The target is a YgjP-like metallopeptidase domain-containing protein from Hyphomicrobiales.

Target sequence: MATIKQFRQSPTAPGFIDIAHDGVTYRVAVTRSSRARRITLRIRAGTSDPILTVPSRGNLAVAADFAARHAGWLATRLARLPAQIPFRAGKTVPIRGIDHHIIETGALRGLVRAKRVGEVRILEVPGSPEHVARRVTDFLKREARRDLEAAVERHVAAAKVAARRISIKDTKSRWGSCSANGTLSFSWRLILAPPFVLDYLAAHEVAHLRELNHSHRFWRLTHLLCRRTDDAEAWMKRYGVQLHRYG

Starting nanobody, numbered sequentially along its chain: EVQLVESGGGVVQPGRSLRLSCAASGFTFSDYLMHWVRQAPGKGLEWIGNIYTDGITDYNPSLKSLVTISRDDSTNTLYLQMNSLRAEDTAIYYCARQDEGIEFNGIDPDLASWGKGTLVTVSS

This is the structural model for those sequences.
């Protein structure tokens, strides 16, 4: 039987619940979201922490019961996760496919900076140790947006289409999407991959502005926009899952 | 690439039963929550139900007595059994994969991968 404990919640802090499966207790973060239409239980990308999302007016007791009923699903998914590679001093992170050593500067202020020292690439991170992961993530999101905006700009011009806007997300199940209204969404984790992979993903979603499904026409356009389409797909099939380990 | 192909649709008389299939490929089928959704002519999407990785099902309360969802992870196939069909069950039926996590009693169309659909026409 799953056990639900009362949690405390404040306007600025997330709550949590504890659920049990086979004698193991799992702490699940609880978040209300105005954008959520349904209660969802998932594992947060990057940190691999369980999260229960509840609509703004959703019933917390129903949500807690839902999470408890599916504690087995959660346990199975957590047991299957590949080893995580945290953003911490002493660890590495690939940026555009090139490993960078994360180093604390010791300074309280400053910018996250990528530098080359001889043959070694480093990522200098100011601030206290507990903020390193957030600062690295924020840097990577900015770099991803910059590269993706440039790639989308080139591809929309070549395809003679228009994108409404670009959205940067952190999703596990897909690297990019194109909505019916022309919004192109991408995982920030694409910045971890070699540039030709990021360029392919941009071309792929730009092609959806003209071709909704993966028809012959879609693939013909994608190959015209991106000569390395086959190479990029092979890379993502082989290495894509590893990109979710970072964070 | 994720592919979902529905089959088993067609013309059927009222009161009869029909079983739809959804063949899945391009992903590890056993790892995902799967949904059935339908769209009647001129109407919006209506969530029918889902089936979790452990086989637990949830259904739209208005359809619960008429449908059964099952899955066969060894053949990567999702099924929808419909009984006592009525004219208002005429619709395009879609299978969908939940792209992240599990979702209570519904589907977010923007966070799912969709099949092409199969038409079921209930006509006397």
């Amino acid at each position: 039987m799953a056990t639900i404990k009362q949690f405390r919640q404040s306007p600025t802090a997330p709550g949590f619940i504890d659920i049990a499966h086979d004698g193991v207790t799992y702490r699940v973060a609880v978040t209300r979201s105005s954008r959520a239409r349904r209660i969802t239980l998932r594992i947060r990308a990057g940190t691999s922490d369980p999260i229960l999302t509840v609509p703004s007016r959703g019933n917390l007791a129903v949500a807690a019961d839902f999470a408890a009923r599916h504690a087995g699903w959660l346990a199975t998914r957590l047991a299957r996760l590949p080893a995580q590679i945290p953003f911490r001093a002493g660890k590495t992170v690939p940026i555009r496919g090139i490993d960078h050593h994360i180093i604390e500067t010791g300074a309280l202020r400053g910018l996250v900076r990528a530098k080359r020292v001889g043959e070694v690439r480093i990522l200098e991170v100011p601030g206290s140790p507990e903020h390193v992961a957030r600062r690295v993530t924020d840097f990577l999101k900015r770099e991803a947006r910059r590269d993706l905006e440039a790639a989308v700009e080139r591809h929309v011009a070549a395809a003679k289409v228009a994108a409404r806007r670009i959205s940067i997300k952190d999703t596990k199940s897909r690297w990019g999407s194109c909505s019916a209204n022309g919004t192109l969404s991408f995982s920030w984790r694409l910045i971890l991959a070699p540039p030709f992979v990021l360029d392919y993903l941009a071309a792929h979603e730009v092609a959806h502005l003209r071709e909704l499904n993966h028809s012959h026409r879609f693939w013909r356009l994608t190959h015209l926009l991106c000569r390395r389409t086959d190479d990029a797909e092979a890379w993502m099939k082989r290495y894509g899952v590893q990109l979710h380990r970072y964070g | 690439e994720v592919q979902l192909v529905e089959s088993g649709g067609g013309v059927v008389q009222p009161g009869r039963s029909l079983r739809l299939s959804c063949a899945a490929s391009g992903f590890t089928f056993s790892d995902y929550l799967m949904h059935w959704v339908r769209q009647a002519p001129g109407k919006g999407l209506e969530w029918i139900g889902n089936i979790y990785t452990d086989g637990i099902t949830d259904y739209n309360p208005s359809l619960k007595s008429l449908v059964t969802i099952s899955r066969d992870d060894s053949t990567n196939t999702l099924y929808l059994q419909m009984n006592s069909l009525r004219a208002e069950d005429t619709a395009i039926y879609y299978c969908a994969r939940q792209d992240e996590g599990i979702e209570f009693n519904g589907i977010d169309p923007d966070l799912a991968s969709w099949g092409k659909g199969t038409l079921v026409t209930v006509s006397s």

All structures and binding effects described here are computed predictions, not measurements.

## Candidate 1: I56D and F104L

Q: What happens when the binder takes I56D in CDR2 and F104L in CDR3?

A: The pair is predicted to diminish binding relative to the starting design, the first parent. There, I56 grazes target R69, while F104 makes a backbone hydrogen bond with target I39 and rests against I39, V62 and F66. The candidate cannot be placed reliably, so its contacts cannot tell us which swap is responsible.

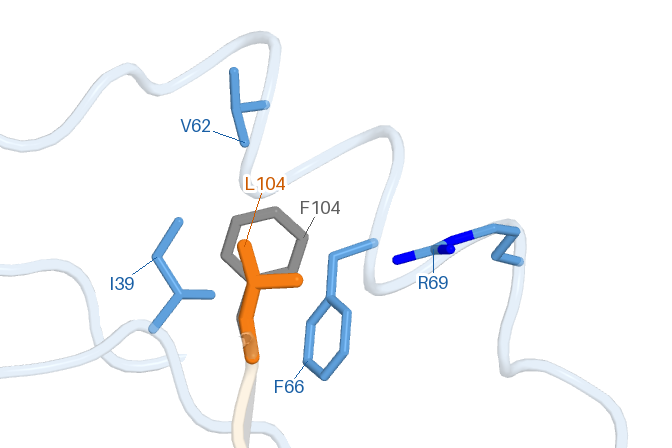
F104L, with the old side chain in gray, the new one in orange, and target I39, V62, F66 and R69 in blue. Throughout, dashed lines are the polar contacts of just the one model drawn; the text goes by what most predictions agree on, which may be fewer bonds.

## Candidate 2: R97E

Q: How does R97E, a charge reversal in CDR3, fare?

A: This candidate is predicted to bind more weakly. R97 has no stable partner on the target, and glutamate only brushes target R174. The binder shifts and picks up polar contacts with target R38, R69 and R77, but its Y52 loses target F66 and its T53 loses W73. The new bonds may not make up for that lost packing.

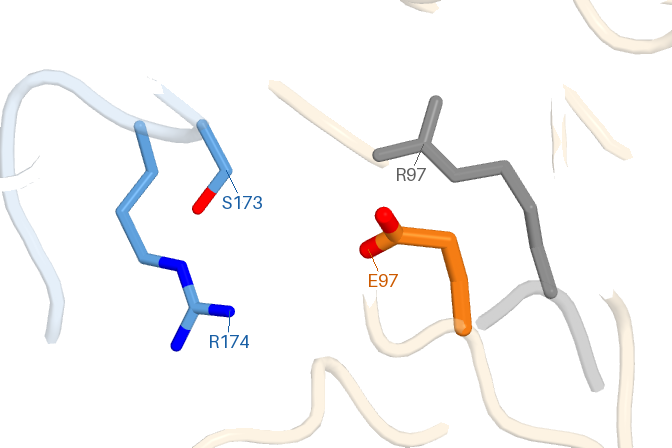
R97E beside target S173 and R174.

## Candidate 3: D99W

Q: What does the CDR3 swap D99W do?

A: It is predicted to diminish binding sharply. The parent's D99 forms a salt bridge with target R174, which a bulky, neutral tryptophan cannot replace. With no dependable pose for the candidate, lost charge and crowding both remain possible causes.

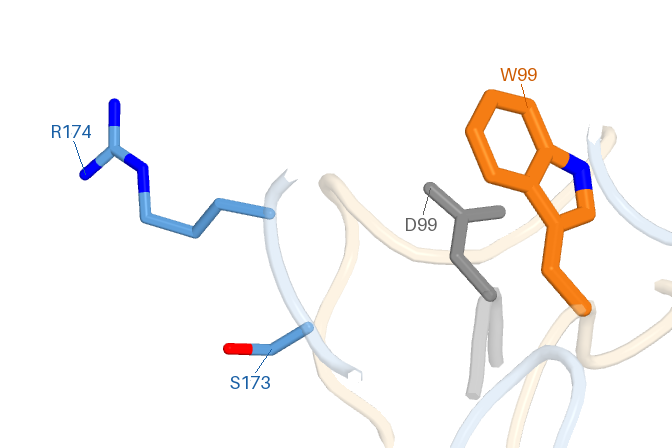
D99W with target S173 and R174.

## Candidate 4: D58Y

Q: And D58Y, in CDR2?

A: The nanobody is predicted to bind far more weakly, and no convincing complex emerges. In the parent, D58 forms a salt bridge with R69 on a target helix. Tyrosine can hydrogen-bond, but that arginine probably favors a negatively charged partner.

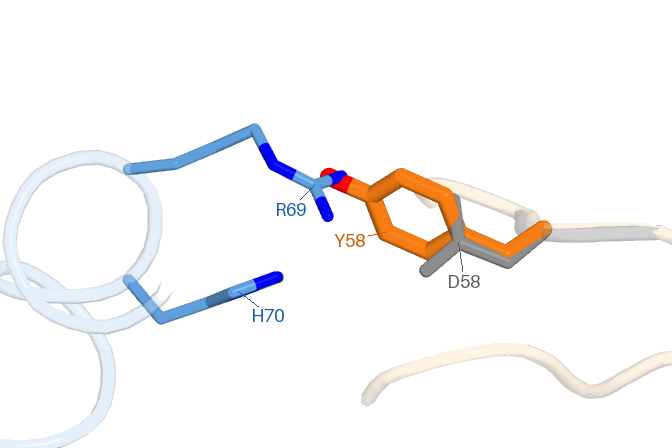
D58Y laid onto the parent's pose, near target R69 and H70.

## Candidate 5: G106Q

Q: What comes of adding a side chain to CDR3 with G106Q?

A: The swap is predicted to diminish binding greatly, leaving the pose uncertain. G106 only skims target R38, so there is little direct contact to lose. Glycine may instead permit a turn or close approach that glutamine hinders.

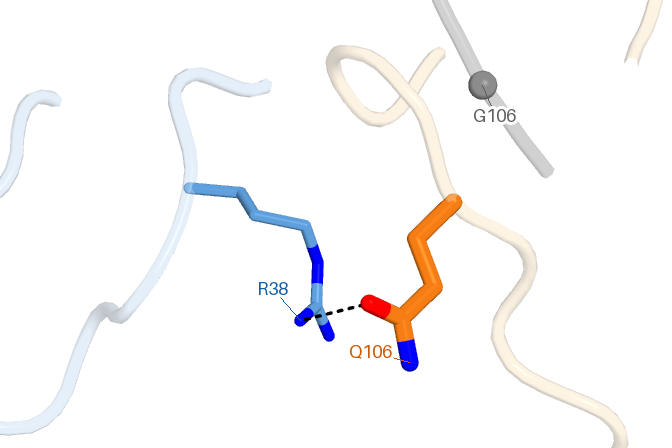
G106Q next to target R38.

## Candidate 6: I56T and F104L

Q: What if F104L in CDR3 is paired with I56T in CDR2?

A: This combination is predicted to bind much more tightly, and it becomes the parent. T56 gives up isoleucine's faint contact with target R69. L104 keeps the backbone bond to target I39 and the packing against I39 and F66, but no longer reaches V62.

Leucine suits that hydrophobic patch, yet these contacts do not explain the gain, and neither swap is tested alone. Candidate 1 differs only at position 56, so alongside L104 the predictions clearly prefer threonine to aspartate.

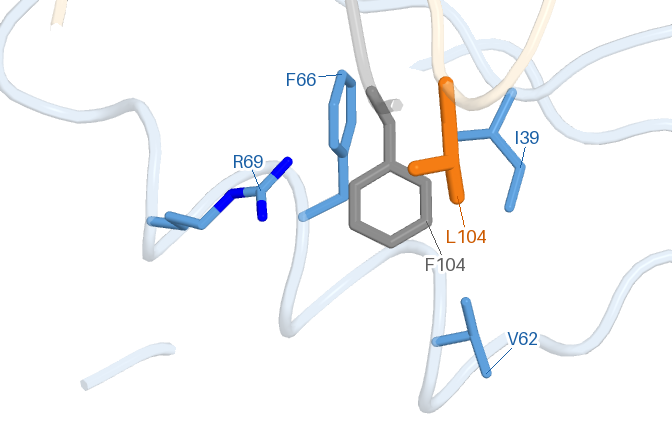
F104L among target I39, V62, F66 and R69.

## Candidate 7: L104V

Q: How does the new parent respond to L104V in CDR3?

A: With valine, it is predicted to bind far more weakly, and has no trustworthy pose. Shorter than leucine and branched nearer the backbone, valine may fall short of target F66 or disturb the backbone bond to I39.

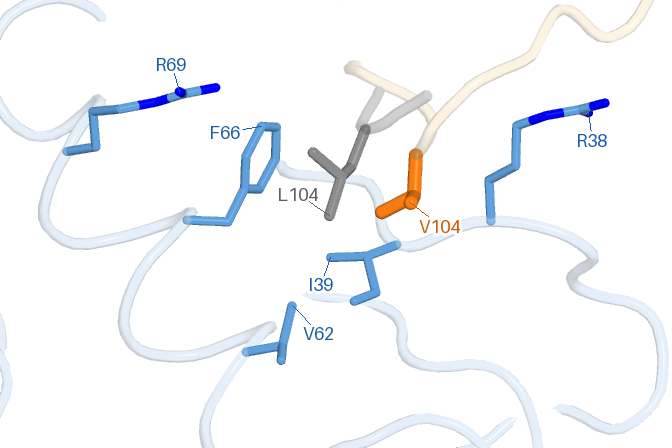
L104V laid onto the parent's pose, with target R38, I39, V62, F66 and R69.

## Candidate 8: D54T and D99G

Q: What follows from removing two acids, through D54T in CDR2 and D99G in CDR3?

A: Together they are predicted to diminish binding severely. Neither aspartate holds a lasting target contact in this parent, although D99 does in the starting design. The candidate's placement is unresolved, and contacts offer no explanation. Less negative charge facing an arginine-rich surface is one possibility.

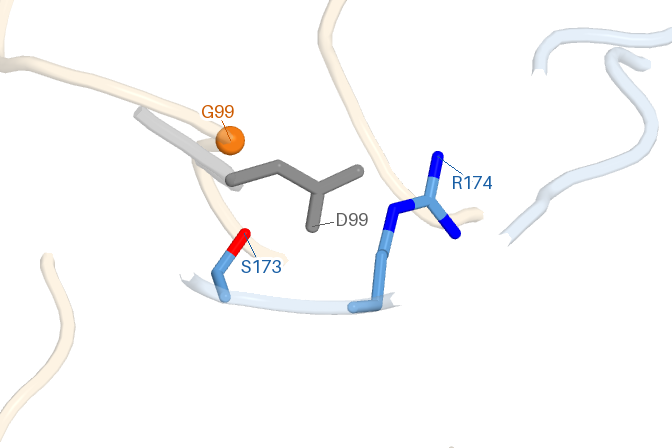
D99G overlaid on the parent's pose, beside target S173 and R174.

## Candidate 9: D58I and E103D

Q: What about D58I in CDR2 with E103D in CDR3?

A: The result is predicted to bind much more weakly, with no reliable pose. Isoleucine cannot keep D58's salt bridge to target R69, and aspartate may be too short to lie against target R38 and T40 as E103 does. Candidate 4 casts suspicion on position 58, but either swap could contribute.

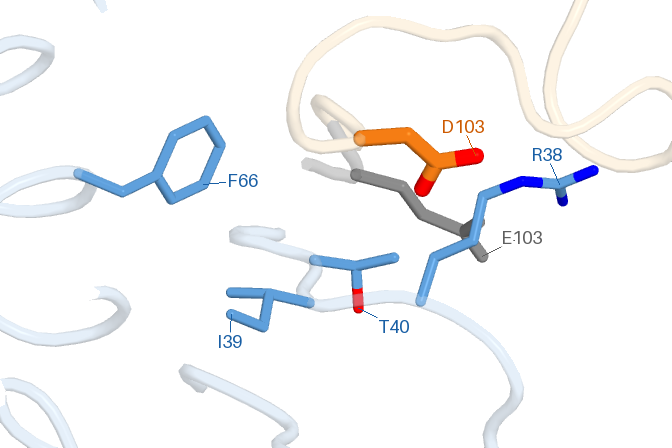
E103D with target R38, I39, T40 and F66.

## Candidate 10: Y32R

Q: What is the effect of Y32R in CDR1?

A: Arginine here is predicted to diminish binding substantially. Y32 makes no consistent target contact, whereas R32 brings a positive charge close to target R77. Repulsion is the likely cost.

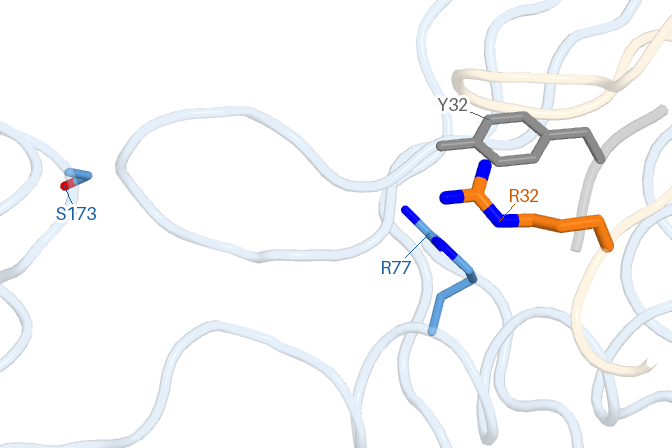
Y32R near target R77 and S173.

## Candidate 11: D99E and I107E

Q: How do two CDR3 glutamates, D99E and I107E, perform?

A: The candidate is predicted to bind far more weakly and cannot be positioned with confidence. In the parent, D99 has no regular target partner, and I107 has a backbone hydrogen bond with target R38. The cause is unclear, but extra negative charge evidently guarantees nothing, even near arginines.

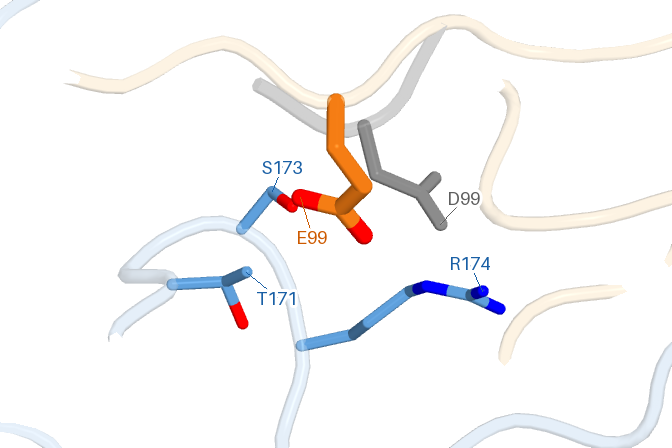
D99E overlaid on the parent's pose, with target T171, S173 and R174.

## Candidate 12: I102L

Q: What does moving a side-chain branch, with I102L in CDR3, do?

A: It is predicted to boost binding, and this candidate becomes the parent. Both residues make a backbone hydrogen bond with target L41 and nestle against L41, F66, H70 and W73. Elsewhere, binder D31 gains packing against target R77. Since position 102 keeps the same partners, leucine may simply fit this largely aromatic site more comfortably.

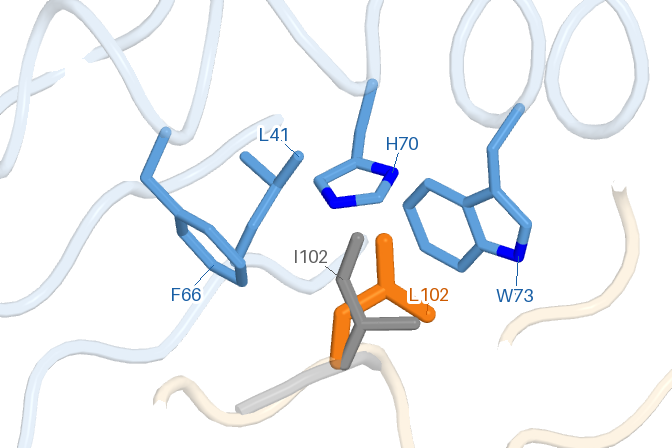
I102L among target L41, F66, H70 and W73.

## Candidate 13: Y52H

Q: What happens when Y52H trades one CDR2 ring for another?

A: The swap is predicted to diminish binding steeply, and no credible pose remains. Y52 lies against target F66 and H70. The smaller, more polar histidine probably covers those rings less well.

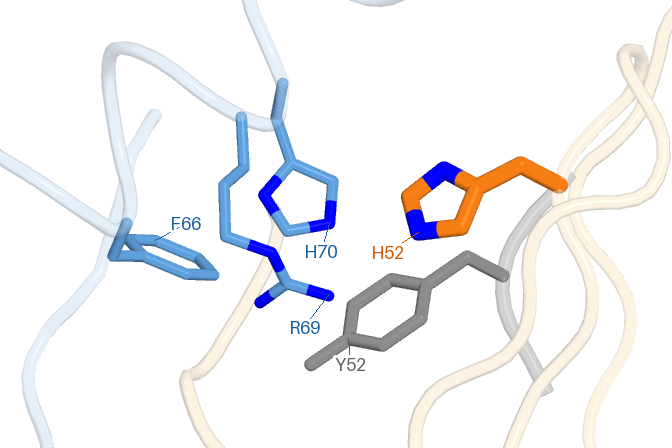
Y52H beside target F66, R69 and H70.

## Candidate 14: L102I and L104G

Q: How does CDR3 take to L102I combined with L104G?

A: This version is predicted to bind much more weakly. I102 keeps leucine's partners, though binder D31 loses its packing against target R77. G104 retains the backbone bond to target I39 but has no side chain to press against I39 and F66. Undoing candidate 12 probably explains part of the drop, with the uncovered patch adding to it.

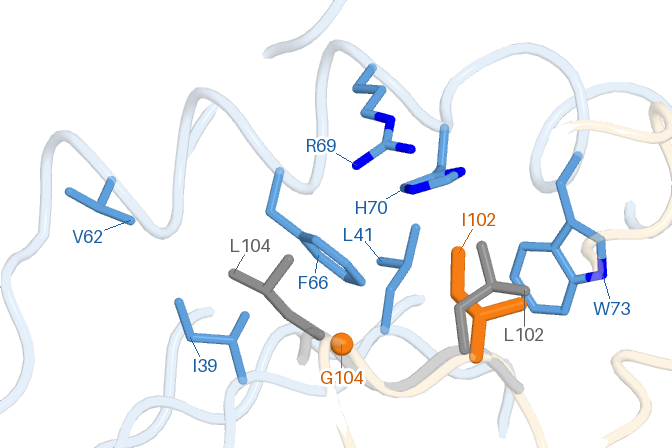
L102I and L104G with target I39, L41, V62, F66, R69, H70 and W73.

## What the target wants

Candidate 12 is the best design overall. It carries I56T, I102L and F104L, has a confidently modelled interface, and is predicted to bind far more tightly than the start.

Final sequence: EVQLVESGGGVVQPGRSLRLSCAASGFTFSDYLMHWVRQAPGKGLEWIGNIYTDGTTDYNPSLKSLVTISRDDSTNTLYLQMNSLRAEDTAIYYCARQDEGLELNGIDPDLASWGKGTLVTVSS

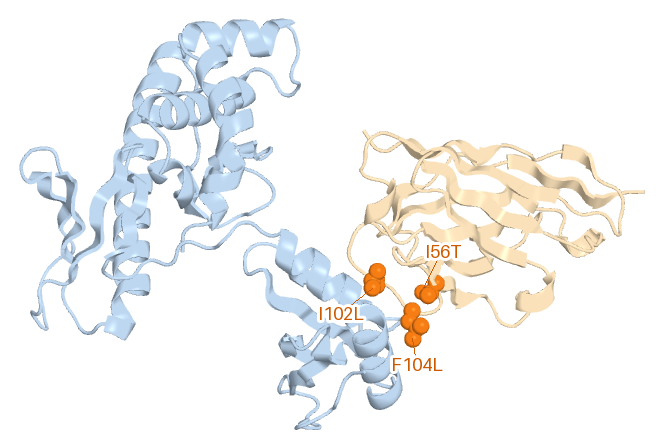
The final complex, with the target in pale blue, the binder in pale orange, and side chains that differ from the start as orange spheres.

The predictions favor a CDR3 that bonds backbone to backbone with target L41 and I39 through positions 102 and 104, while covering the neighboring hydrophobic surface. Leucine is preferred over isoleucine at 102 and over valine at 104. Binder Y52 extends this core with a large aromatic ring against target F66 and H70.

Around the core, they favor well-placed acids. In the final model, binder D31 forms salt bridges with target R77 and R80, D58 with R69, and E103 with R38, to which binder I107 adds a backbone hydrogen bond. They also favor keeping T56, R97, D99 and G106, despite little direct contact. The changes to avoid are shrinking binder positions 52 or 104, removing the acid at 58, and placing a positive charge at 32, close to target R77.